# Sequential Substitution in a Helical Minibinder Directed at GreAB

## The target and the starting interface

The target was the transcription elongation factor GreAB from a Bacillota bacterium. Gre factors help stalled RNA polymerase resume transcription. The binder was a 94-residue helical minibinder.

Target sequence: MGRGPKNMGKYVLSEPIYENLLQQLVSIEEQKEQQINNFLCTSPRERDECIQILKKYLNCLDQILRTAERNNTAQDEMPFVTVDSYVQLYDYETATIDEFRVISPFNEQVEFNDISFLSPLGKELLMKKVDEEVIVKAPGGTFRYRIESIRM

Starting binder sequence: NEEEEEEEEEEEEEELREEAKRNAEIALIYEIMEEIEELAEYFADSEDPEDQELYRELMRYLKIIAVSKDKKIAEKLLKKARDLVKEHKEKKEE

Predicted structure:
């Protein structure tokens, strides 16, 4: 719970990934106040969760961008799960790979593999790295995954 | 102070209405999952490879709905589930 940005370590980022994360930070900062105020017609509890998740996420992005090295030889894969990233998950129960896109809860149009960072799975995935395991308690049982890949 | 009390009561009423809407959405999601489970159950013990493939796809839909808890996704997947089962049964009848 008390994990802060200093546990993220130093990243080496390609220029496209650095620019993607920077644009994401700027875009979310510019829009978050209005989006939170306009979107949260469902419940105060979900609004508060959204605010806390965004605050932690933005703090992590800021820390990473301030400390990262940038070079052309860095890998093209995403270093951790971000908003709008596609994540392949190994499901231990079925021994299959599932793919989801983690999205903002503010999206009005969703595809069937889209999950918001407020959903049971999305909360566990945001900011996680390849090879980390996540456990999700949801309707229908407990789901156990390992992150296999993260891409834009 | 009477105006403050009226504002607090209006806020509490609005919070209760929003929570009831969310609870209704969750209930609908569970009903959708139950329908997909019923569709899948017909094929659960079949030895036919085509039935087994359909079963796995329907179970995948249930997983997506469960981990997303999103009404829009659940509704889209219910429609897909119904269409897949209908198409599957029509192929078997040819």
């Amino acid at each position: 719970m008390g994990r802060g940005p200093k546990n993220m370590g130093k990243y080496v980022l390609s220029e496209p990934i650095y620019e993607n994360l920077l644009q994401q930070l700027v875009s979310i900062e510019e829009q978050k106040e209005q989006q939170i105020n306009n979107f949260l017609c469902t419940s105060p509890r979900e609004r508060d969760e959204c605010i806390q998740i965004l605050k932690k996420y933005l703090n992590c992005l800021d820390q990473i961008l301030r400390t990262a090295e940038r070079n052309n030889t860095a890998q093209d894969e995403m270093p951790f799960v971000t908003v709008d990233s596609y994540v392949q998950l190994y499901d231990y129960e079925t021994a299959t790979i599932d793919e989801f896109r983690v999205i903002s809860p503010f999206n009005e149009q969703v595809e069937f593999n889209d999950i918001s960072f407020l959903s049971p799975l999305g909360k566990e995935l945001l900011m996680k790295k390849v090879d980390e395991e996540v456990i999700v308690k949801a309707p229908g049982g407990t789901f156990r995954y390992r992150i296999e890949s993260i891409r834009m | 102070n009477e105006e403050e009390e009226e504002e607090e009561e209006e806020e509490e009423e609005e919070e209760l209405r929003e929570e009831a809407k969310r609870n209704a959405e969750i209930a609908l999601i569970y009903e959708i999952m139950e329908e997909i489970e019923e569709l899948a159950e017909y094929f659960a013990d079949s030895e036919d490879p085509e039935d087994q493939e359909l079963y796995r796809e329907l179970m995948r839909y249930l997983k997506i709905i469960a981990v997303s808890k999103d009404k829009k996704i659940a509704e889209k997947l219910l429609k897909k589930a119904r269409d897949l089962v209908k198409e599957h049964k029509e192929k078997k009848e040819e």

All structures and outcomes below were computed, not measured, so real effects on binding might differ from these model predictions. Whether any of the designs binds is unknown.

The target site combined acidic residues (Asp91, Glu93, Asp98 and Glu108) with a greasy surface formed by Phe100, Phe112, Leu121 and Phe143. Pro44 and Glu46 lay at one edge, and Pro120 and Pro139 at another. In the starting model, helix 2 of the binder crossed the centre: its Lys63 paired with target acids, while its Ile64 and Val67 met the phenylalanines. Binder helix 1 supplied Arg22, Tyr30 and Met33, and helix 3 supplied Lys72, Ile73, Lys76 and Leu77. Each mutant was built on the incumbent, the best design at that point.

## 1. Mutant K63R

The substitution K63R fell in the middle of helix 2. Binder Lys63 formed salt bridges with target Asp91 and Asp98 and lay against Phe143.

On this prediction, K63R would make binding weaker, and the incumbent was retained. The new arginine was not placed with confidence. Since the positive charge was kept, charge alone does not explain the loss; the bulkier head group may have suited the site less well.

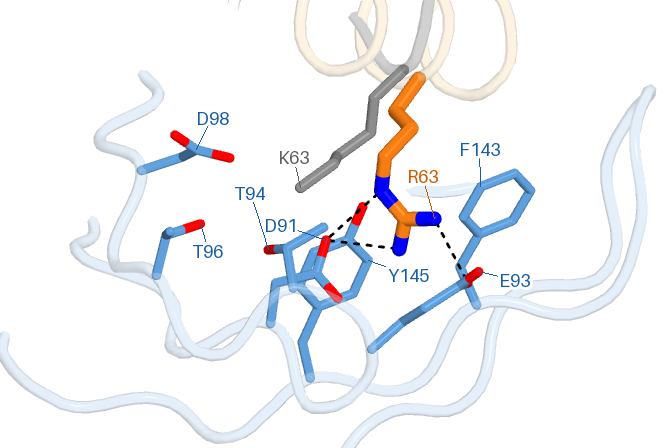
Close-up of K63R, with the old side chain in gray, the new one in orange, and target residues Asp91, Glu93, Thr94, Thr96, Asp98, Phe143 and Tyr145 in blue. Each close-up shows one of several predicted models, with close polar atoms joined by dashes; the discussion ignores those that don't recur across predictions.

## 2. Mutant R22E

R22E reversed a charge on helix 1, where binder Arg22 formed a salt bridge with target Glu46.

As a result of R22E, predicted affinity increased, and the mutant became the incumbent. Glu22 gained a hydrogen bond to target Ser43 and a salt bridge with Arg45, but sat close to the like-charged Glu46. The two new polar contacts probably outweighed that repulsion.

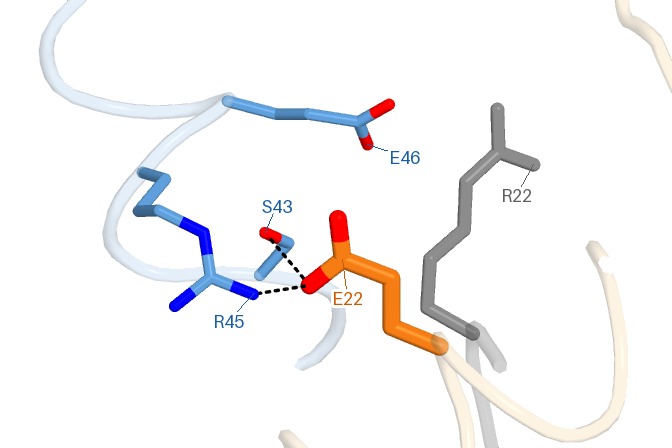
Close-up of R22E with target residues Ser43, Arg45 and Glu46.

## 3. Mutant V67E

V67E placed an acid on helix 2. Binder Val67 packed against target Phe100, Leu121 and Phe143, and its backbone hydrogen-bonded to the backbone of Leu121.

Introduced into the incumbent, V67E produced a large predicted loss in binding to the target, and it was not carried forward. Glu67 had no reliable position in the model. A charged side chain was probably costly to bury among hydrophobic target residues.

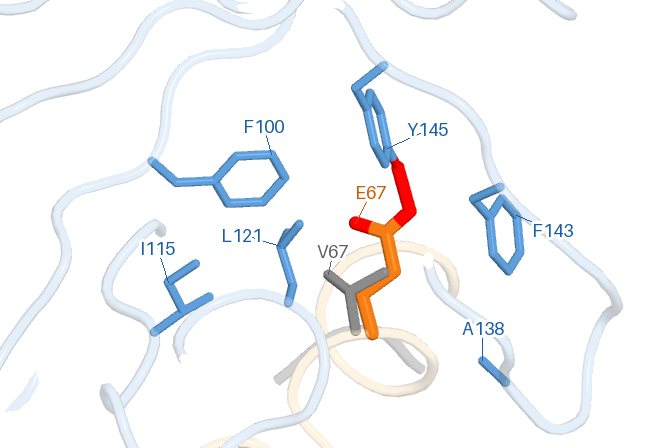
Close-up of V67E with target residues Phe100, Ile115, Leu121, Ala138, Phe143 and Tyr145.

## 4. Mutant E22R/I64M

This mutant combined E22R, which restored the original arginine on helix 1, with I64M on helix 2. Glu22 contacted target Ser43 and Arg45 and lay near Glu46; binder Ile64 packed against Phe100 and Phe112.

Once E22R/I64M was made, the binder was predicted to grip the target far more tightly than the incumbent did, and the double mutant replaced it. Arg22 regained its salt bridge with Glu46, and Met64 reached Asn113 as well as both phenylalanines. Elsewhere, binder Arg60 paired with Asp98, Lys63 exchanged Asp98 for Glu93, and Ile73 met Asp114. The longer, flexible methionine may have filled the site better, but the two contributions were not separated.

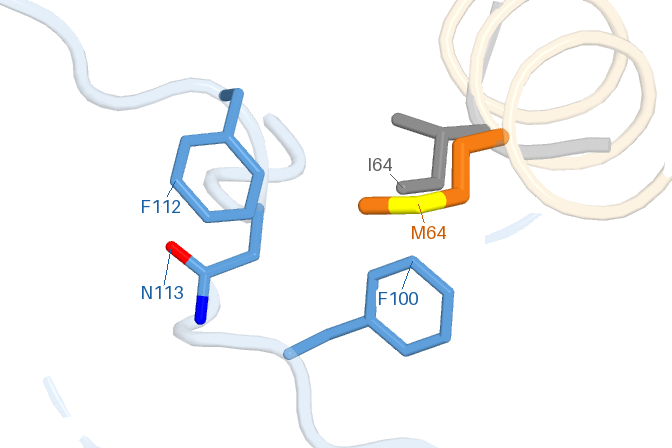
Close-up of I64M with target residues Phe100, Phe112 and Asn113.

## 5. Mutant K63L/A66V

K63L and A66V both altered helix 2. Binder Lys63 now bridged target Asp91 and Glu93 while lying against Phe143; Ala66 touched Pro139.

If the binder underwent K63L/A66V, its complex with the target was predicted to form far less readily, and the incumbent stood. Neither new side chain was positioned with confidence. Leucine cannot pair with the acids, which probably contributed, though the share due to Val66 is unknown.

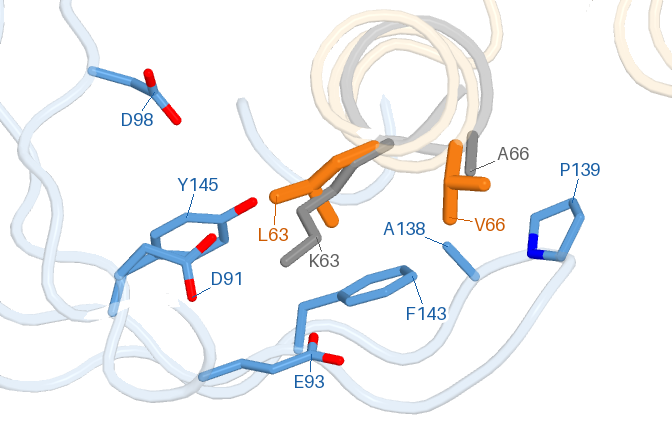
Close-up of K63L and A66V, the variant laid onto the earlier design's pose, with target residues Asp91, Glu93, Asp98, Ala138, Pro139, Phe143 and Tyr145.

## 6. Mutant E15A/R60G

E15A shortened a helix 1 side chain that lay against target Pro44. R60G removed the helix 2 side chain that formed a salt bridge with Asp98.

With E15A/R60G in place, predicted binding to the target was far weaker than for the incumbent, which was kept. The model gave no dependable placement for either new residue. Loss of the Arg60 charge is a plausible cause, but the pair does not isolate it.

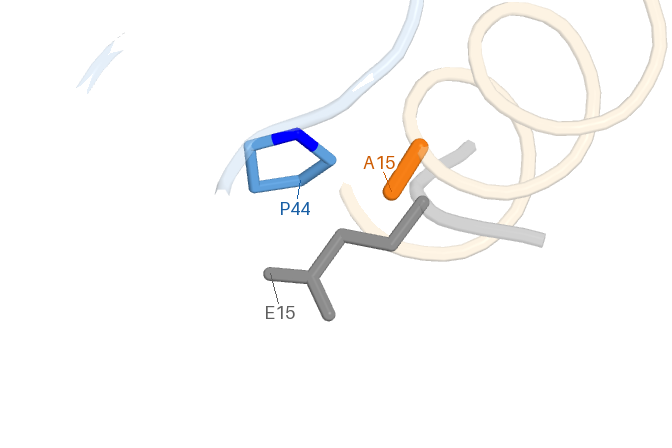
Close-up of E15A with target residue Pro44.

## 7. Mutant K63I

K63I tested a branched hydrophobic residue alone at position 63, where the lysine paired with target Asp91 and Glu93 and packed against Phe143.

On this prediction, K63I would make binding much weaker, and the substitution was dropped. Ile63 could not be located reliably. As an uncharged residue it could not replace the salt bridges, which probably mattered more than added greasiness.

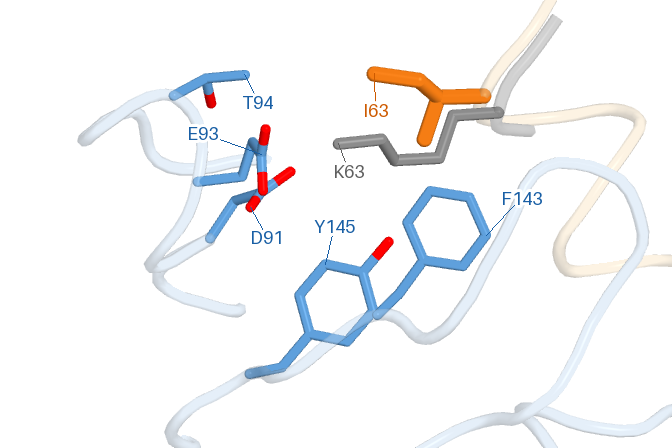
Close-up of K63I with target residues Asp91, Glu93, Thr94, Phe143 and Tyr145.

## 8. Mutant K72E/K76W

K72E and K76W replaced two lysines on helix 3. The side chain of Lys72 hydrogen-bonded to the backbone of target Glu108 and packed against Val110; Lys76 lay against Val110 and Glu111.

As a result of K72E/K76W, predicted affinity decreased greatly, and the incumbent was unchanged. Neither replacement settled into a trustworthy position. Placing Glu72 near target acids probably introduced repulsion, although the effect of Trp76 was not resolved.

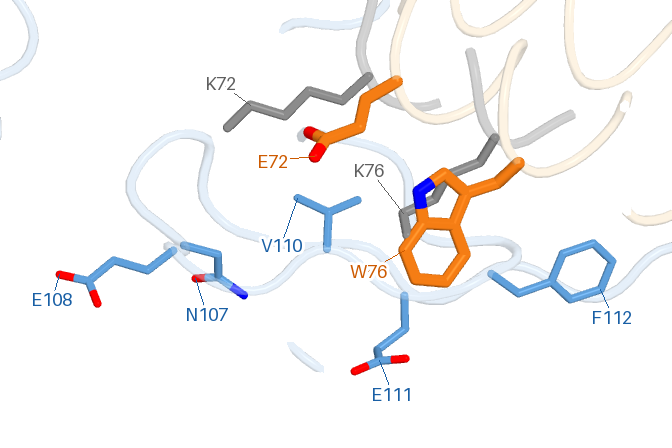
Close-up of K76W and K72E with target residues Asn107, Glu108, Val110, Glu111 and Phe112.

## 9. Mutant E15L/I73K

E15L changed the helix 1 residue beside target Pro44. I73K put a charge on helix 3 where Ile73 had packed against Phe112 and Asp114.

Introduced into the incumbent, E15L/I73K produced a large predicted loss in binding to the target and was rejected. Leu15 kept its contact with Pro44. The Lys73 side chain hydrogen-bonded to the backbone of Glu111, Phe112 and Asp114, but Arg60 lost Asp98, Lys63 exchanged Glu93 for Asp98, and Met64 lost Asn113. The new polar contacts perhaps did not repay the lost hydrophobic packing.

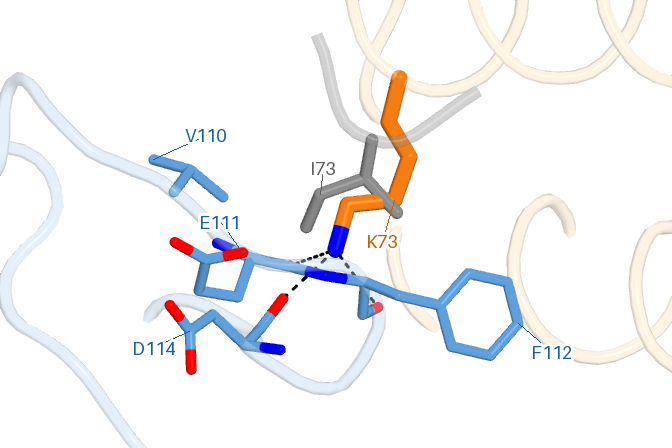
Close-up of I73K with target residues Val110, Glu111, Phe112 and Asp114.

## 10. Mutant E19Q/V67I

E19Q neutralized a helix 1 residue that formed a salt bridge with target Arg45. V67I enlarged the helix 2 residue that packed against Leu121 and Phe143 and shared a backbone hydrogen bond with Leu121.

Once E19Q/V67I was made, the binder was predicted to grip the target far more loosely than the incumbent did, so the incumbent remained. Both new side chains were poorly defined. The lost charge at position 19 and the extra bulk at 67 are both possible causes, and the pair cannot distinguish them.

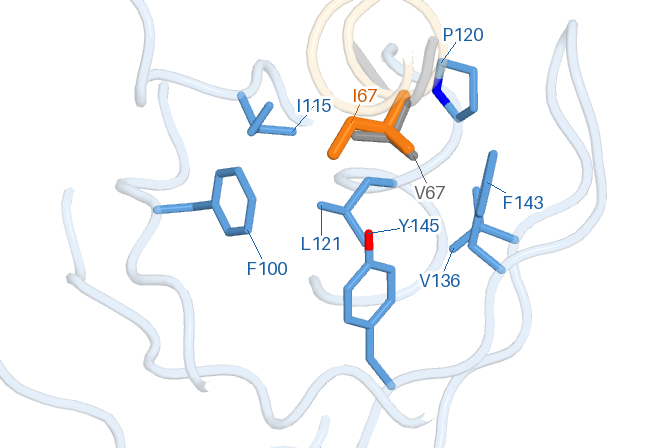
Close-up of V67I with target residues Phe100, Ile115, Pro120, Leu121, Val136, Phe143 and Tyr145.

## 11. Mutant R22T/A66Y

R22T removed the helix 1 charge paired with target Glu46. A66Y replaced the small helix 2 residue against Pro139 with a large aromatic one.

If the binder underwent R22T/A66Y, its complex with the target was predicted to form far less readily, and neither substitution was adopted. The model was unsure of both new side chains. Threonine could not restore the salt bridge, and tyrosine may have been too large, but their effects were not separated.

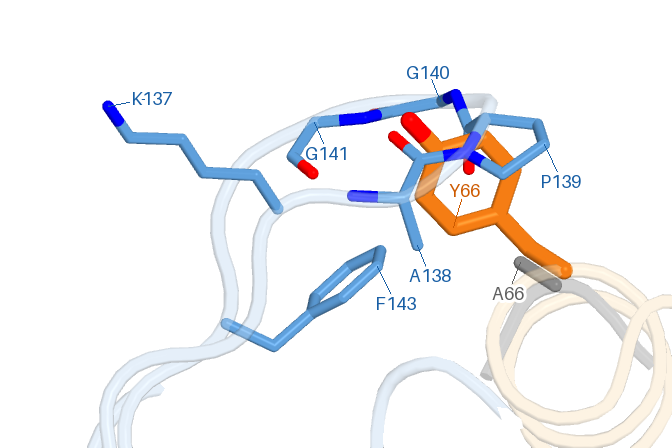
Close-up of A66Y, the variant laid onto the earlier design's pose, with target residues Lys137, Ala138, Pro139, Gly140, Gly141 and Phe143.

## 12. Mutant M64Q/K72W

M64Q put a polar amide on helix 2, where Met64 had packed against target Phe100, Phe112 and Asn113. K72W replaced the helix 3 lysine whose side chain hydrogen-bonded to the backbone of Glu108 and which lay against Val110.

With M64Q/K72W in place, predicted binding to the target was far weaker than for the incumbent, which was retained. No confident placement emerged for Gln64 or Trp72. Glutamine's polarity probably suited the two phenylalanines poorly, though Trp72 may also have contributed.

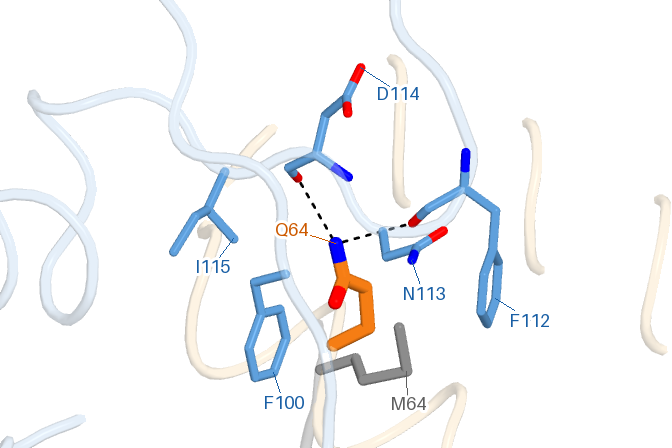
Close-up of M64Q with target residues Phe100, Phe112, Asn113, Asp114 and Ile115.

## 13. Mutant E18G/M64I

E18G removed a helix 1 side chain that made only marginal contact with target Cys41, Thr42, Ser43 and Pro44. M64I restored the original isoleucine beside Phe100, Phe112 and Asn113.

On this prediction, E18G/M64I would make binding much weaker, and the incumbent was kept. Ile64 retained only Phe100, while Gly18 grazed Cys41 and Ser43. Arg60 lost Asp98, Lys63 moved from Glu93 to Asp98, and Ile73 lost Asp114. The shorter reach of isoleucine is a likely contributor, not an isolated cause.

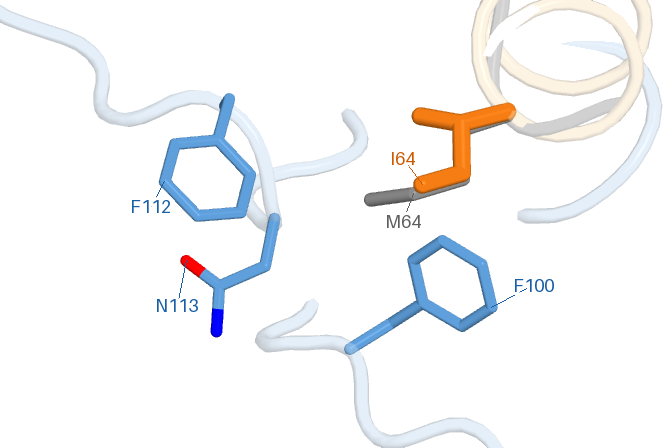
Close-up of M64I with target residues Phe100, Phe112 and Asn113.

## 14. Mutant M64A/L77V

M64A and L77V trimmed two hydrophobic residues, on helices 2 and 3. Met64 packed against target Phe100, Phe112 and Asn113, and Leu77 against Phe112.

As a result of M64A/L77V, predicted affinity decreased greatly, and the mutant was set aside. Ala64 made only slight contact with Phe100, whereas Val77 still met Phe112. Binder Tyr61 gained Phe112; Ile73 exchanged Phe112 for Val110, and Lys72 lost its hydrogen bond to the Glu108 backbone. The small alanine probably left the phenylalanines underpacked, although L77V was not tested separately.

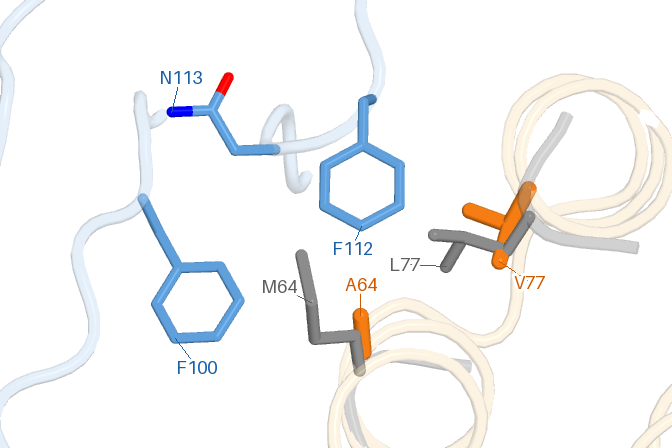
Close-up of M64A and L77V with target residues Phe100, Phe112 and Asn113.

## 15. Mutant R60L

R60L was made alone on helix 2, where binder Arg60 formed a salt bridge with target Asp98.

Introduced into the incumbent, R60L produced a large predicted loss in binding to the target, and the arginine was kept. Leu60 made only a faint contact with Asp98. Lys63 turned from Glu93 to Asp98, and Ile73 lost Phe112. The uncharged leucine could not pair with the acid, the most likely reason for the loss.

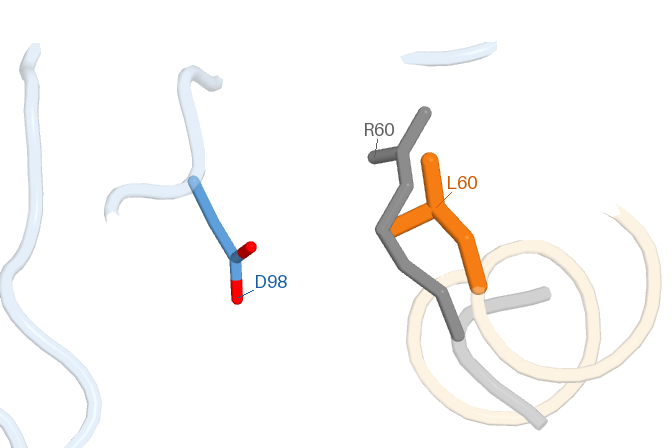
Close-up of R60L with target residue Asp98.

## 16. Mutant K63N

K63N introduced a shorter, neutral polar residue where binder Lys63 had paired with target Asp91 and Glu93 and packed against Phe143.

Once K63N was made, the binder was predicted to grip the target far more loosely than the incumbent did, and the change was discarded. Asn63 still met Phe143 but formed neither salt bridge. Lys72 also lost its hydrogen bond to the Glu108 backbone, and Ile73 its contact with Asp114. Contact with Phe143 alone was apparently insufficient without the positive charge.

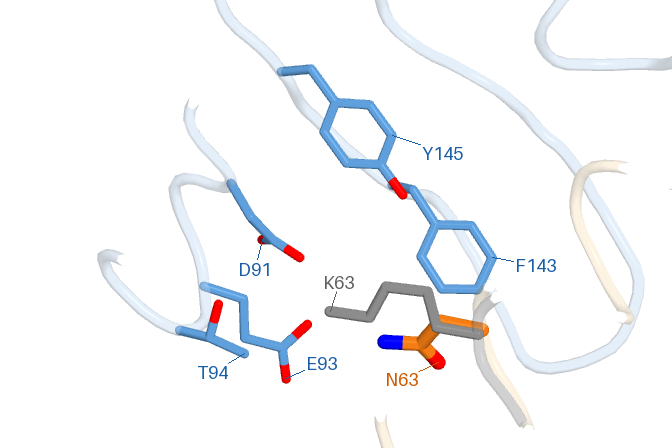
Close-up of K63N with target residues Asp91, Glu93, Thr94, Phe143 and Tyr145.

## 17. Mutant R60Y

R60Y placed an aromatic residue on helix 2 in place of the arginine paired with target Asp98.

If the binder underwent R60Y, its complex with the target was predicted to form far less readily, and the incumbent survived. Tyr60 was not confidently positioned. Tyrosine is normally neutral and could not replace the salt bridge, which probably explains the loss.

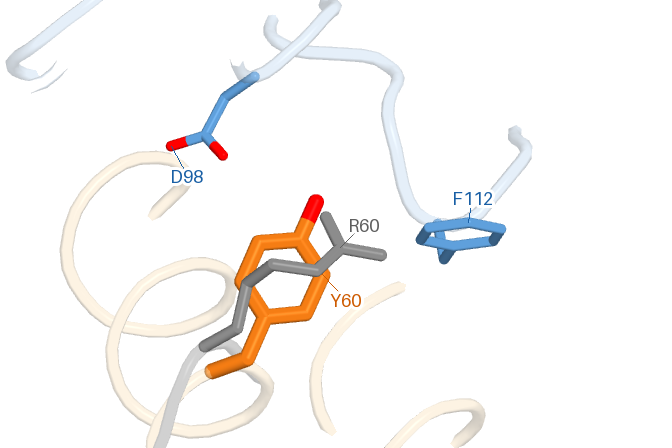
Close-up of R60Y with target residues Asp98 and Phe112.

## 18. Mutant E18G/I73V

E18G again removed the marginal helix 1 side chain near target Cys41, Thr42, Ser43 and Pro44. I73V trimmed the helix 3 residue that packed against Phe112 and Asp114.

With E18G/I73V in place, predicted binding to the target was stronger than for the incumbent, and the double mutant was carried forward. Val73 kept Phe112 but lost Asp114, and Gly18 only brushed Thr42. Valine preserved a hydrophobic contact, but the listed contacts do not explain the gain or show which substitution produced it.

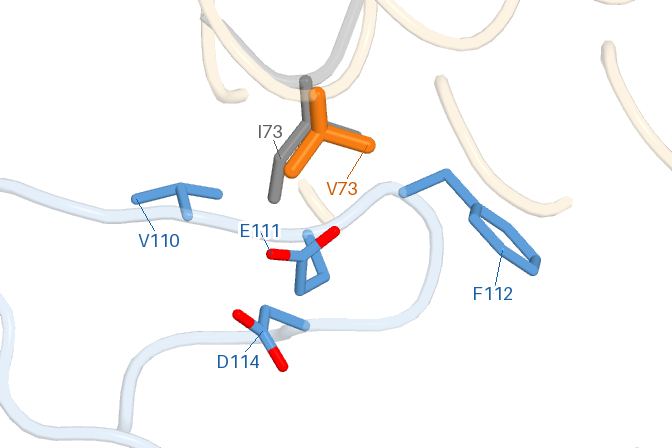
Close-up of I73V with target residues Val110, Glu111, Phe112 and Asp114.

## The best design and what the site favored

The best design was E18G/I73V, which also carried I64M and the original Arg22. It was predicted to bind far better than the starting design.

Best binder sequence: NEEEEEEEEEEEEEELRGEAKRNAEIALIYEIMEEIEELAEYFADSEDPEDQELYRELMRYLKMIAVSKDKKVAEKLLKKARDLVKEHKEKKEE

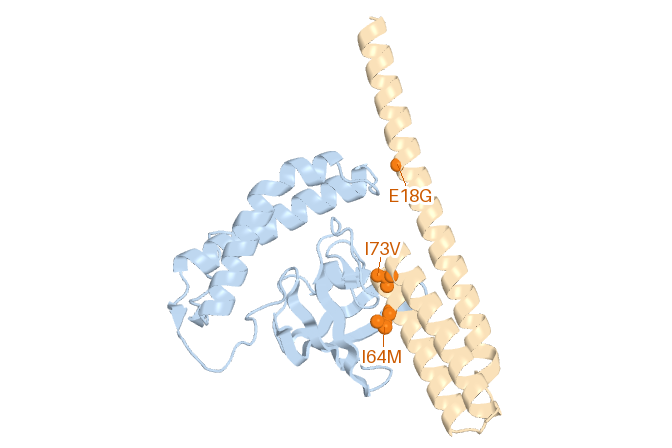
The whole final complex, with the target in pale blue, the binder in pale orange, and the side chains that differ from the start as orange spheres.

The predictions favored a positively charged, flexible side chain at binder position 63, facing target Asp91 and Glu93 beside Phe143. Lysine served best: arginine was worse, and neutral replacements were much worse, whether tested alone or in a pair. Position 60 favored arginine opposite Asp98; leucine and tyrosine each failed alone in the predictions.

Position 64 favored a long, flexible hydrophobic residue against Phe100, Phe112 and Asn113. Methionine was the best residue tried, although every test there was paired. Position 67 favored valine near Leu121 and Phe143. Glutamate was strongly disfavored alone, while the case against isoleucine was confounded by E19Q. At position 73, a modest hydrophobic residue against Phe112 appeared preferable to lysine, again from paired tests.

At the edges, the evidence was less certain. Arg22 could pair with Glu46, but Glu22 had also been predicted to improve the starting design by engaging Ser43 and Arg45. Ala66 beside Pro139, and Lys72 and Lys76 near Glu108, Val110 and Glu111, were best left unchanged, since their replacements appeared only in losing pairs. Glycine at position 18 was compatible with the best prediction but was not shown to help by itself.

Overall, the predictions favored basic residues opposite the target's acids and fitted hydrophobic residues against its phenylalanines. They advised against neutralizing Lys63 or Arg60 and against burying a charge at position 67.